# Substitutions in a nanobody against ribosomal protein bS16

The target was small ribosomal subunit protein bS16 from *Chloroflexus aggregans*.

Target sequence: MVKIRLRRTGKTKQPSYRIVVADSRSPRDGKFIETIGYYLPTRQPKVLEVNADRARYWLGVGAQPTDVVVKLLKRVNILDEQGKVVAES

Starting nanobody, numbered sequentially: EVQLVESGGGLVQPGGSLTLSCAASGSLSSFYIVAWYRQAPGKKRELVAGIDSSGSPIYMDSVKGRFTISRDNAKNSVYLQMNSLRAEDTAVYYCAAVRRGQYRLSYWGQGTLVTVSS

All structures and changes in binding described here were predicted, and none was measured.

## p.Tyr32Thr/p.Ile51Thr

The mutant p.Tyr32Thr/p.Ile51Thr had lower predicted affinity than the starting nanobody, which remained the parent sequence. In CDR1, Tyr32 had grazed target Asp53, Arg56 and Tyr57, while the backbone of CDR2 Ile51 had hydrogen-bonded to Tyr57. The mutant could not be placed reliably on the target, so its contacts were unknown.

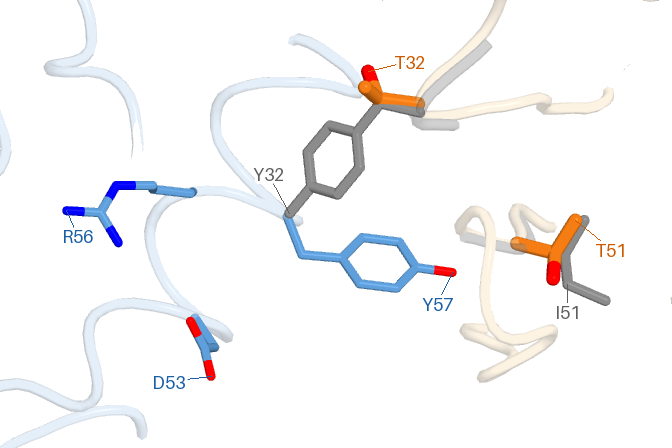
The p.Tyr32Thr/p.Ile51Thr mutant on the parent pose, with old side chains gray, new ones orange and target Asp53, Arg56 and Tyr57 blue. These views use one predicted model apiece and draw its polar contacts as dashes; the text goes by what most predictions agree on, which may be fewer bonds.

## p.Asp52Met/p.Leu105Met

The calculation disfavored p.Asp52Met/p.Leu105Met. CDR2 Asp52 had rested against target Tyr57 and bonded to it through the backbone, and CDR3 Leu105 had met target Val61. Flexible methionines may have fitted these sites less well, but no dependable pose showed how.

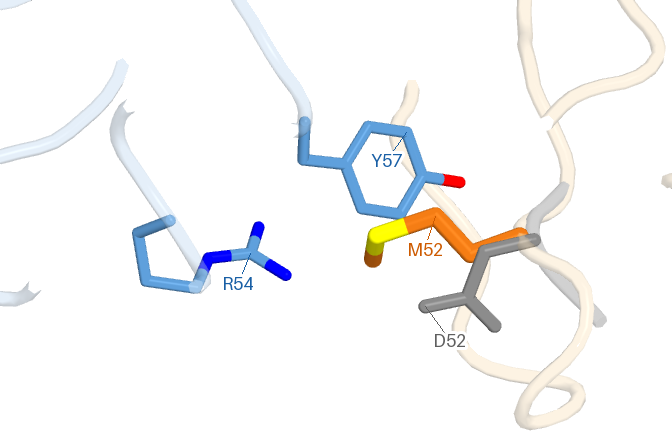
The p.Asp52Met substitution on the parent pose, beside target Arg54 and Tyr57.

## p.Ile33Ala/p.Val98Ser

Predicted affinity was higher with p.Ile33Ala/p.Val98Ser, which became the parent sequence. CDR1 Ile33 had pressed against target Tyr57, Gly60 and Val61, whereas alanine only brushed Gly60 and Val61. In CDR3, Ser98 kept valine's contact with target Gly60 and added a hydrogen bond to its backbone, which a valine side chain cannot make.

Elsewhere, binder Tyr32, Ala35 and Leu47 gained packing against target Tyr57, Val61 and Val2, respectively. Smaller side chains may have let the target helix settle closer, although neither substitution was tested alone.

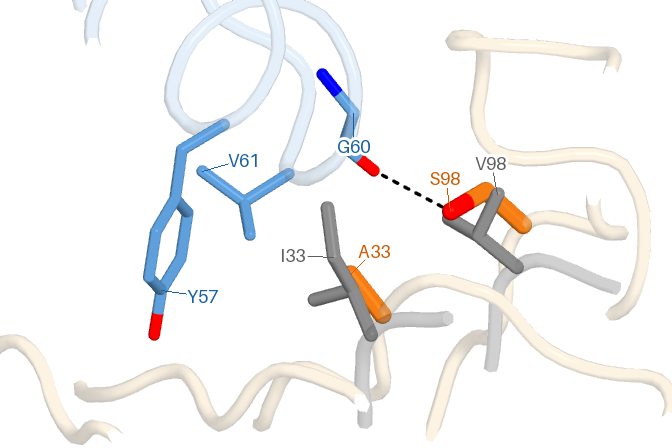
The p.Ile33Ala/p.Val98Ser substitutions with target Tyr57, Gly60 and Val61.

## p.Asp52Ile/p.Tyr103Glu

With p.Asp52Ile/p.Tyr103Glu, predicted affinity was much lower. Binder Asp52 had lain against target Tyr57, and CDR3 Tyr103 against target Arg56 and Val85. No reliable pose emerged. Losing the short polar side chain at position 52 or placing a charge beside the nonpolar valine could have been responsible.

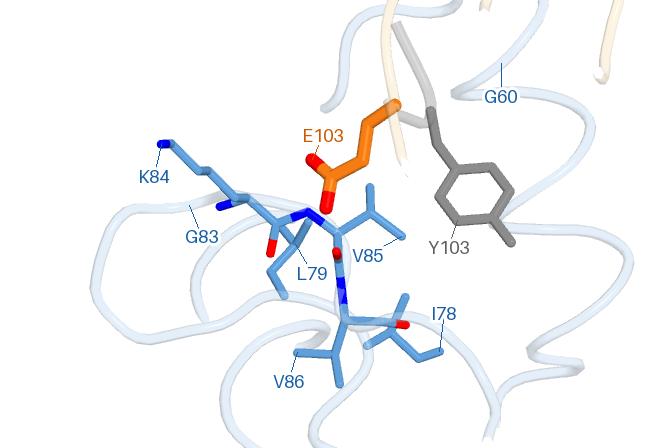
The p.Tyr103Glu substitution on the parent pose, near target Gly60, Gly83 and Val85.

## p.Asp52Leu/p.Tyr103Trp

The pair p.Asp52Leu/p.Tyr103Trp was strongly disfavored by the calculation. Leucine removed a polar group beside target Tyr57, and tryptophan enlarged the ring that had met target Arg56 and Val85. Keeping an aromatic residue was not enough in this combination, whose own contacts remained uncertain.

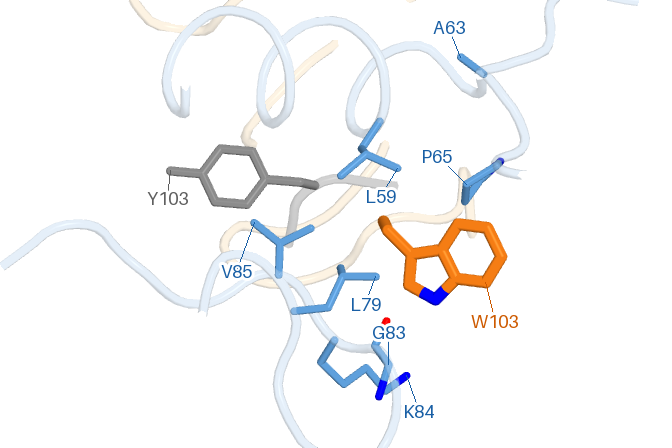
The p.Tyr103Trp substitution near target Leu59, Leu79 and Val85.

## p.Asp52Trp/p.Arg104Asn

For p.Asp52Trp/p.Arg104Asn, predicted affinity fell sharply. CDR3 Arg104 had only skimmed target Leu59 and Gly60, whereas binder Asp52 had sat directly against target Tyr57. Crowding by tryptophan was thus plausible, but a double mutant without a trustworthy pose could not establish it.

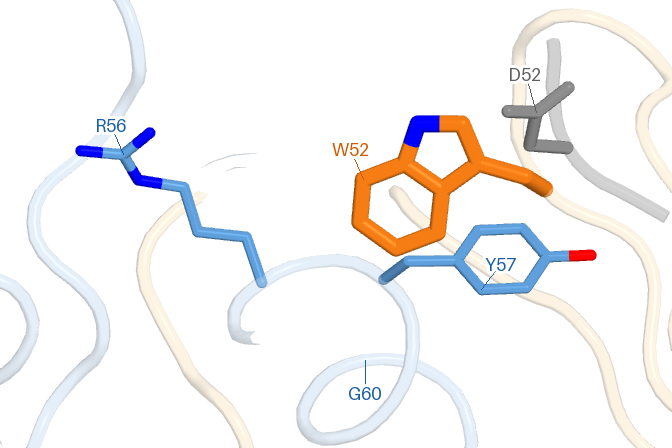
The p.Asp52Trp substitution with target Arg56, Tyr57 and Gly60.

## p.Asp52Thr/p.Ile58Met

The mutant p.Asp52Thr/p.Ile58Met had much lower predicted affinity. CDR2 Ile58 had covered a hydrophobic patch formed by target Tyr57, Trp58 and Val61. Methionine lacks isoleucine's compact shape, and threonine introduced a branch next to the backbone at binder position 52. Either might have disturbed the fit around Tyr57, though the new arrangement was unresolved.

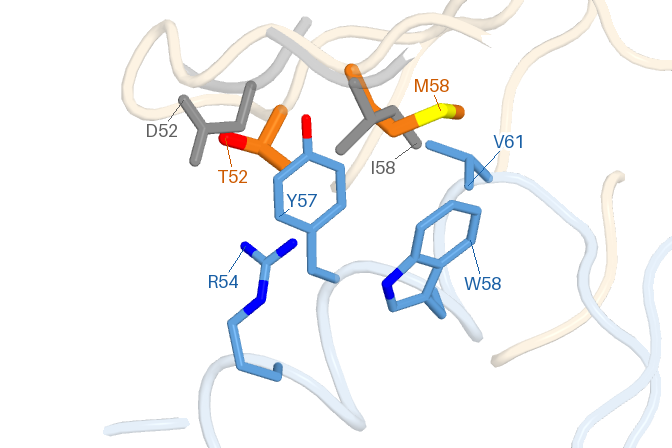
The p.Asp52Thr/p.Ile58Met substitutions with target Arg54, Tyr57, Trp58 and Val61.

## p.Ser98Gln

The substitution p.Ser98Gln lowered predicted affinity. Binder Ser98 had touched target Gly60 and hydrogen-bonded to its backbone, while the mutant had no well-defined pose. Glutamine can also form hydrogen bonds, so its greater length was the likelier problem against a closely approaching backbone.

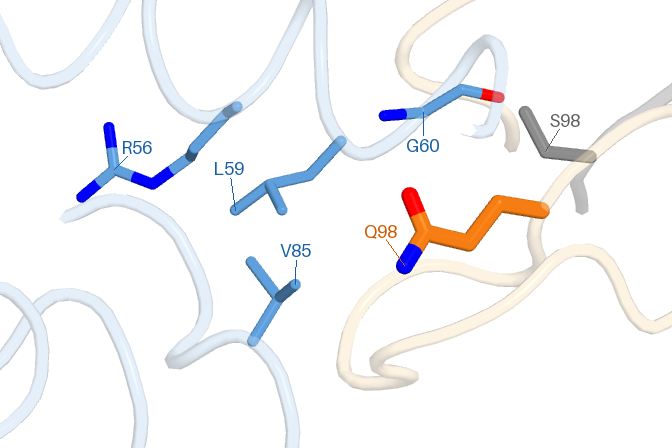
The p.Ser98Gln substitution with target Arg56, Leu59, Gly60 and Val85.

## p.Ile58Phe/p.Arg104Lys

The combination p.Ile58Phe/p.Arg104Lys was strongly disfavored by the calculation. Lysine preserved the charge of a lightly engaged binder residue, while phenylalanine put a rigid ring where isoleucine had fitted target Tyr57, Trp58 and Val61. The ring may have been too bulky, but the mutant's placement was too uncertain to tell.

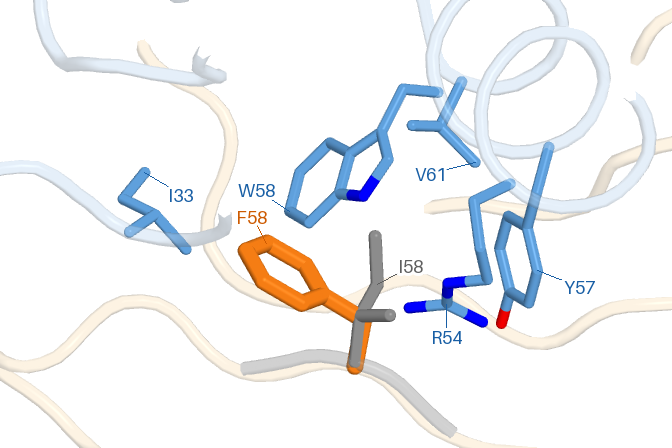
The p.Ile58Phe substitution on the parent pose, near target Tyr57, Trp58 and Val61.

## p.Phe31Leu

After p.Phe31Leu, predicted affinity was much lower. CDR1 Phe31 had made no persistent contact with the target, and the mutant lacked a reliable pose, so contacts did not explain the loss. The ring may have supported the shape of its loop.

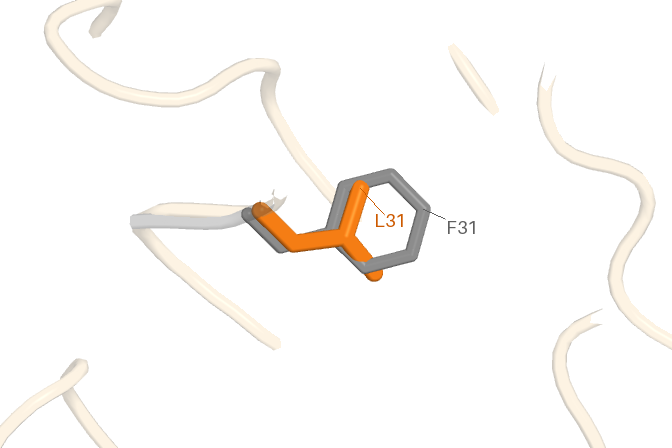
The p.Phe31Leu substitution on the parent pose, with no target residue close enough to draw.

## p.Gly50Lys

The mutant p.Gly50Lys was heavily disfavored by the calculation. The backbone of CDR2 Gly50 had hydrogen-bonded to target Tyr57. Having no side chain, glycine permits a close approach that lysine probably obstructed, although no dependable structure confirmed this.

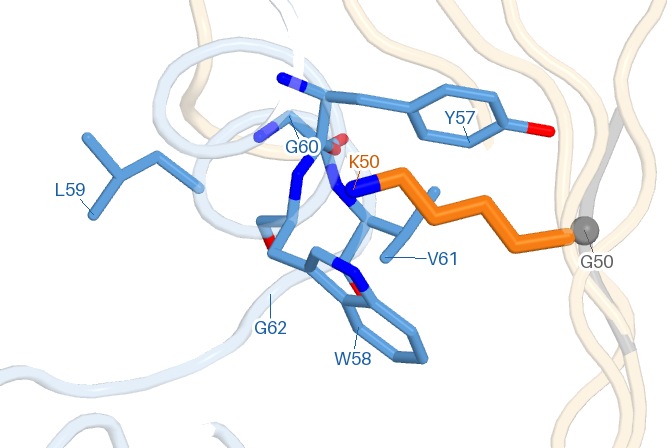
The p.Gly50Lys substitution on the parent pose, beside target Tyr57 through Gly62.

## p.Ile58Tyr/p.Tyr103Ile

With p.Ile58Tyr/p.Tyr103Ile, predicted affinity was lower. Binder Ile58 had rested on target Tyr57, Trp58 and Val61, and binder Tyr103 on target Arg56 and Val85. Adding a ring at one site and removing it from the other may have spoiled either fit, but the mutant's contacts could not be established.

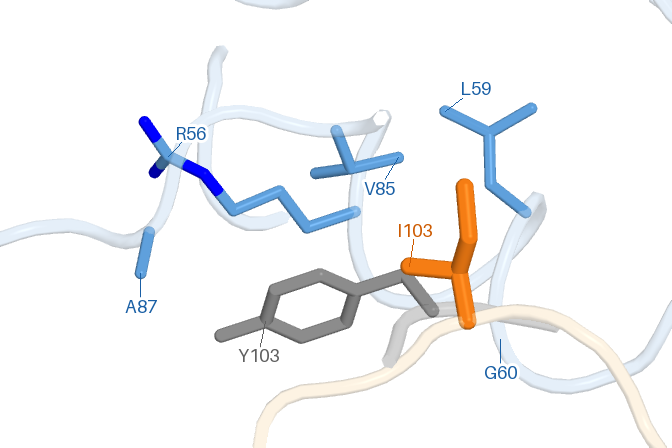
The p.Tyr103Ile substitution on the parent pose, near target Arg56, Val85 and Ala87.

## p.Leu105Phe

For p.Leu105Phe, predicted affinity was far lower. Binder Leu105 had nestled against target Val61, and the mutant could not be positioned with confidence. Both side chains are hydrophobic, which suggested that size and shape mattered here.

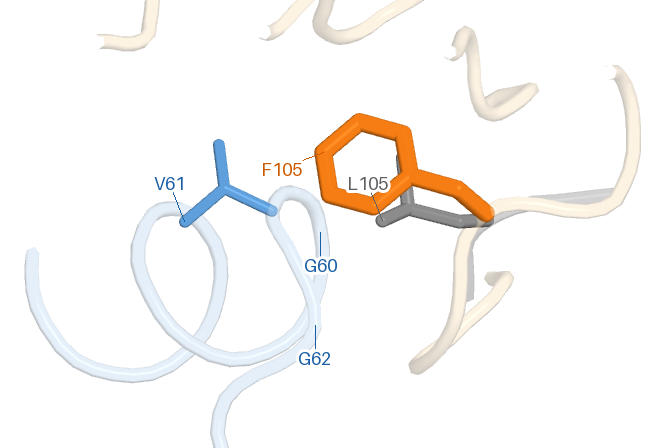
The p.Leu105Phe substitution on the parent pose, beside target Gly60, Val61 and Gly62.

## p.Ser54Arg

The substitution p.Ser54Arg was favored by the calculation and entered the parent sequence. Neither serine nor arginine at this CDR2 position made a lasting contact with the target, so the contacts offered no explanation for the gain.

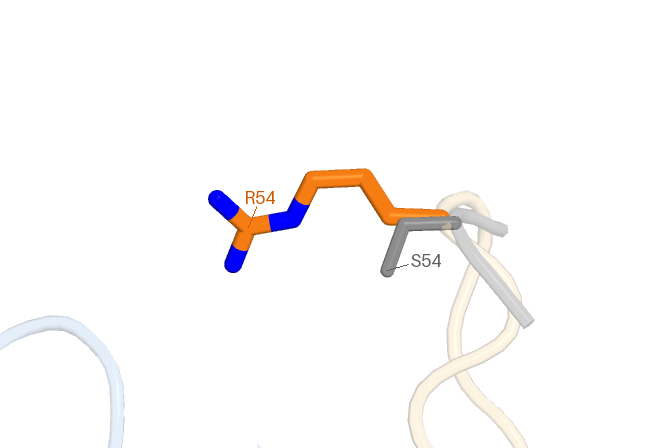
The p.Ser54Arg substitution, with no target residue near enough to draw.

## p.Asp52Asn/p.Gln102Glu

The mutant p.Asp52Asn/p.Gln102Glu had higher predicted affinity and became the parent sequence. Binder Asn52 kept both the packing and the backbone hydrogen bond that aspartate had made with target Tyr57. CDR3 Gln102 had just reached target Val85, whereas glutamate had no regular partner, and binder Leu105 lost a contact with target Gly62.

Asparagine retains the size and polarity of aspartate without its charge, which may have suited a site against an aromatic ring. The contribution of each substitution, however, could not be separated.

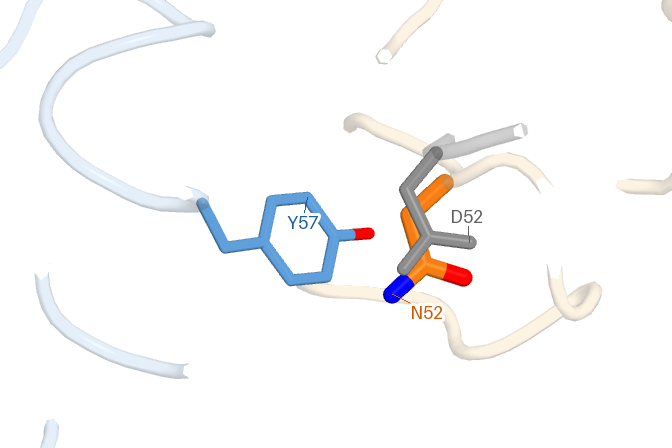
The p.Asp52Asn substitution with target Tyr57.

## p.Asn52Tyr

With p.Asn52Tyr, predicted affinity dropped steeply. Binder Asn52 had lain on target Tyr57 and hydrogen-bonded to it through the backbone, while the mutant gave no credible pose. This single substitution supported the inference from the double mutants that the site preferred the compact, polar shape shared by aspartate and asparagine.

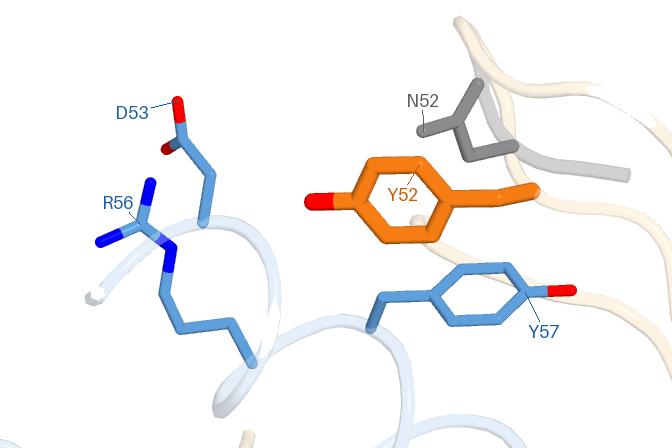
The p.Asn52Tyr substitution with target Asp53, Arg56 and Tyr57.

## p.Arg99Ser/p.Arg100Tyr

The pair p.Arg99Ser/p.Arg100Tyr was favored by the calculation and was carried into the parent sequence. CDR3 position 99 made no sustained target contact before or after. Binder Arg100 had formed a salt bridge with target Glu88, which tyrosine merely grazed, and binder Leu105 regained its contact with target Gly62.

The local contacts did not explain a gain that came with the loss of a salt bridge. Removing two adjacent positive charges may have changed how the loop settled.

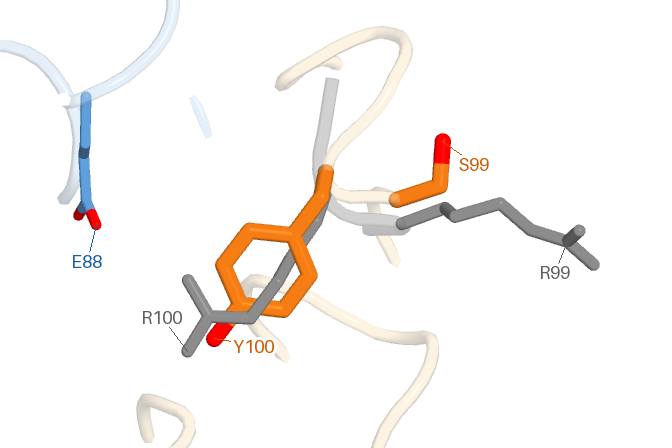
The p.Arg99Ser/p.Arg100Tyr substitutions with target Glu88.

## p.Arg54Ser

The reversion p.Arg54Ser left predicted affinity essentially unchanged, and the parent sequence kept arginine. Again, neither residue at binder position 54 engaged the target consistently. The earlier advantage of arginine was therefore not evident in this background.

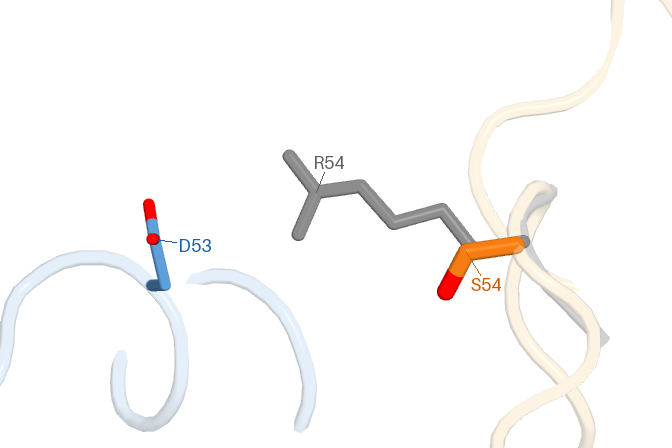
The p.Arg54Ser substitution near target Asp53.

## p.Tyr100Glu

The mutant p.Tyr100Glu had far lower predicted affinity. Binder Tyr100 had lightly touched target Glu88, whereas glutamate found no stable contact, and the nanobody shifted on the target. Binder Tyr32 lost its packing against target Arg56 and Tyr57 and its hydrogen bond to the Tyr57 backbone. It instead bonded to the backbone of target Arg56 and lay against target Leu59 and Val85. Repulsion from Glu88 was a plausible cause, since both a positive and a neutral residue had been accommodated at position 100.

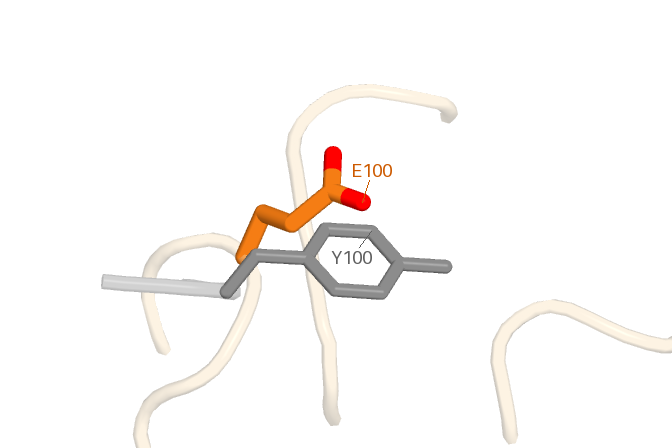
The p.Tyr100Glu substitution, with the parent laid onto the mutant's pose and no target residue close enough to draw.

## p.Ile33Ala/p.Asp52Asn/p.Ser54Arg/p.Val98Ser/p.Arg99Ser/p.Arg100Tyr/p.Gln102Glu

The best design carried these seven substitutions. Its predicted affinity was much higher than that of the starting nanobody, and its interface was modelled with confidence.

Final sequence: EVQLVESGGGLVQPGGSLTLSCAASGSLSSFYAVAWYRQAPGKKRELVAGINSRGSPIYMDSVKGRFTISRDNAKNSVYLQMNSLRAEDTAVYYCAASSYGEYRLSYWGQGTLVTVSS

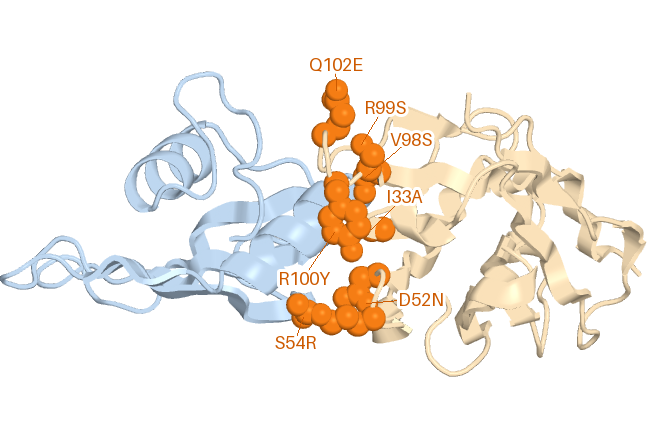
The final complex, with the target pale blue, the nanobody pale orange and the side chains that differ from the start as orange spheres.

The predictions favored a binder fitted closely around Tyr57, Gly60 and Val61 of the target helix. The backbones of binder residues 50, 51, 52 and 56 hydrogen-bonded to Tyr57, while binder Tyr32, Ser98 and Tyr37 bonded to the target backbone at Tyr57, Gly60 and Val61, respectively. Small side chains were preferred around this center: glycine at binder position 50, alanine at 33 together with serine at 98, and asparagine or aspartate at 52.

Branched aliphatic residues were favored over target Val61, namely binder Ile58 and Leu105, while binder Tyr103 covered target Arg56, Val85 and Ala87. In the framework, Leu47 and Met60 met target Val2, and Glu46 and Asp61 formed salt bridges with target Arg25 and Lys31, although these positions were never varied.

The calculation disfavored long or bulky replacements at binder positions 50, 52, 98 and 105, glutamate at 100 near target Glu88, and leucine in place of binder Phe31. Replacements of binder Ile58 and Tyr103 were also disfavored, though they were examined only in double mutants.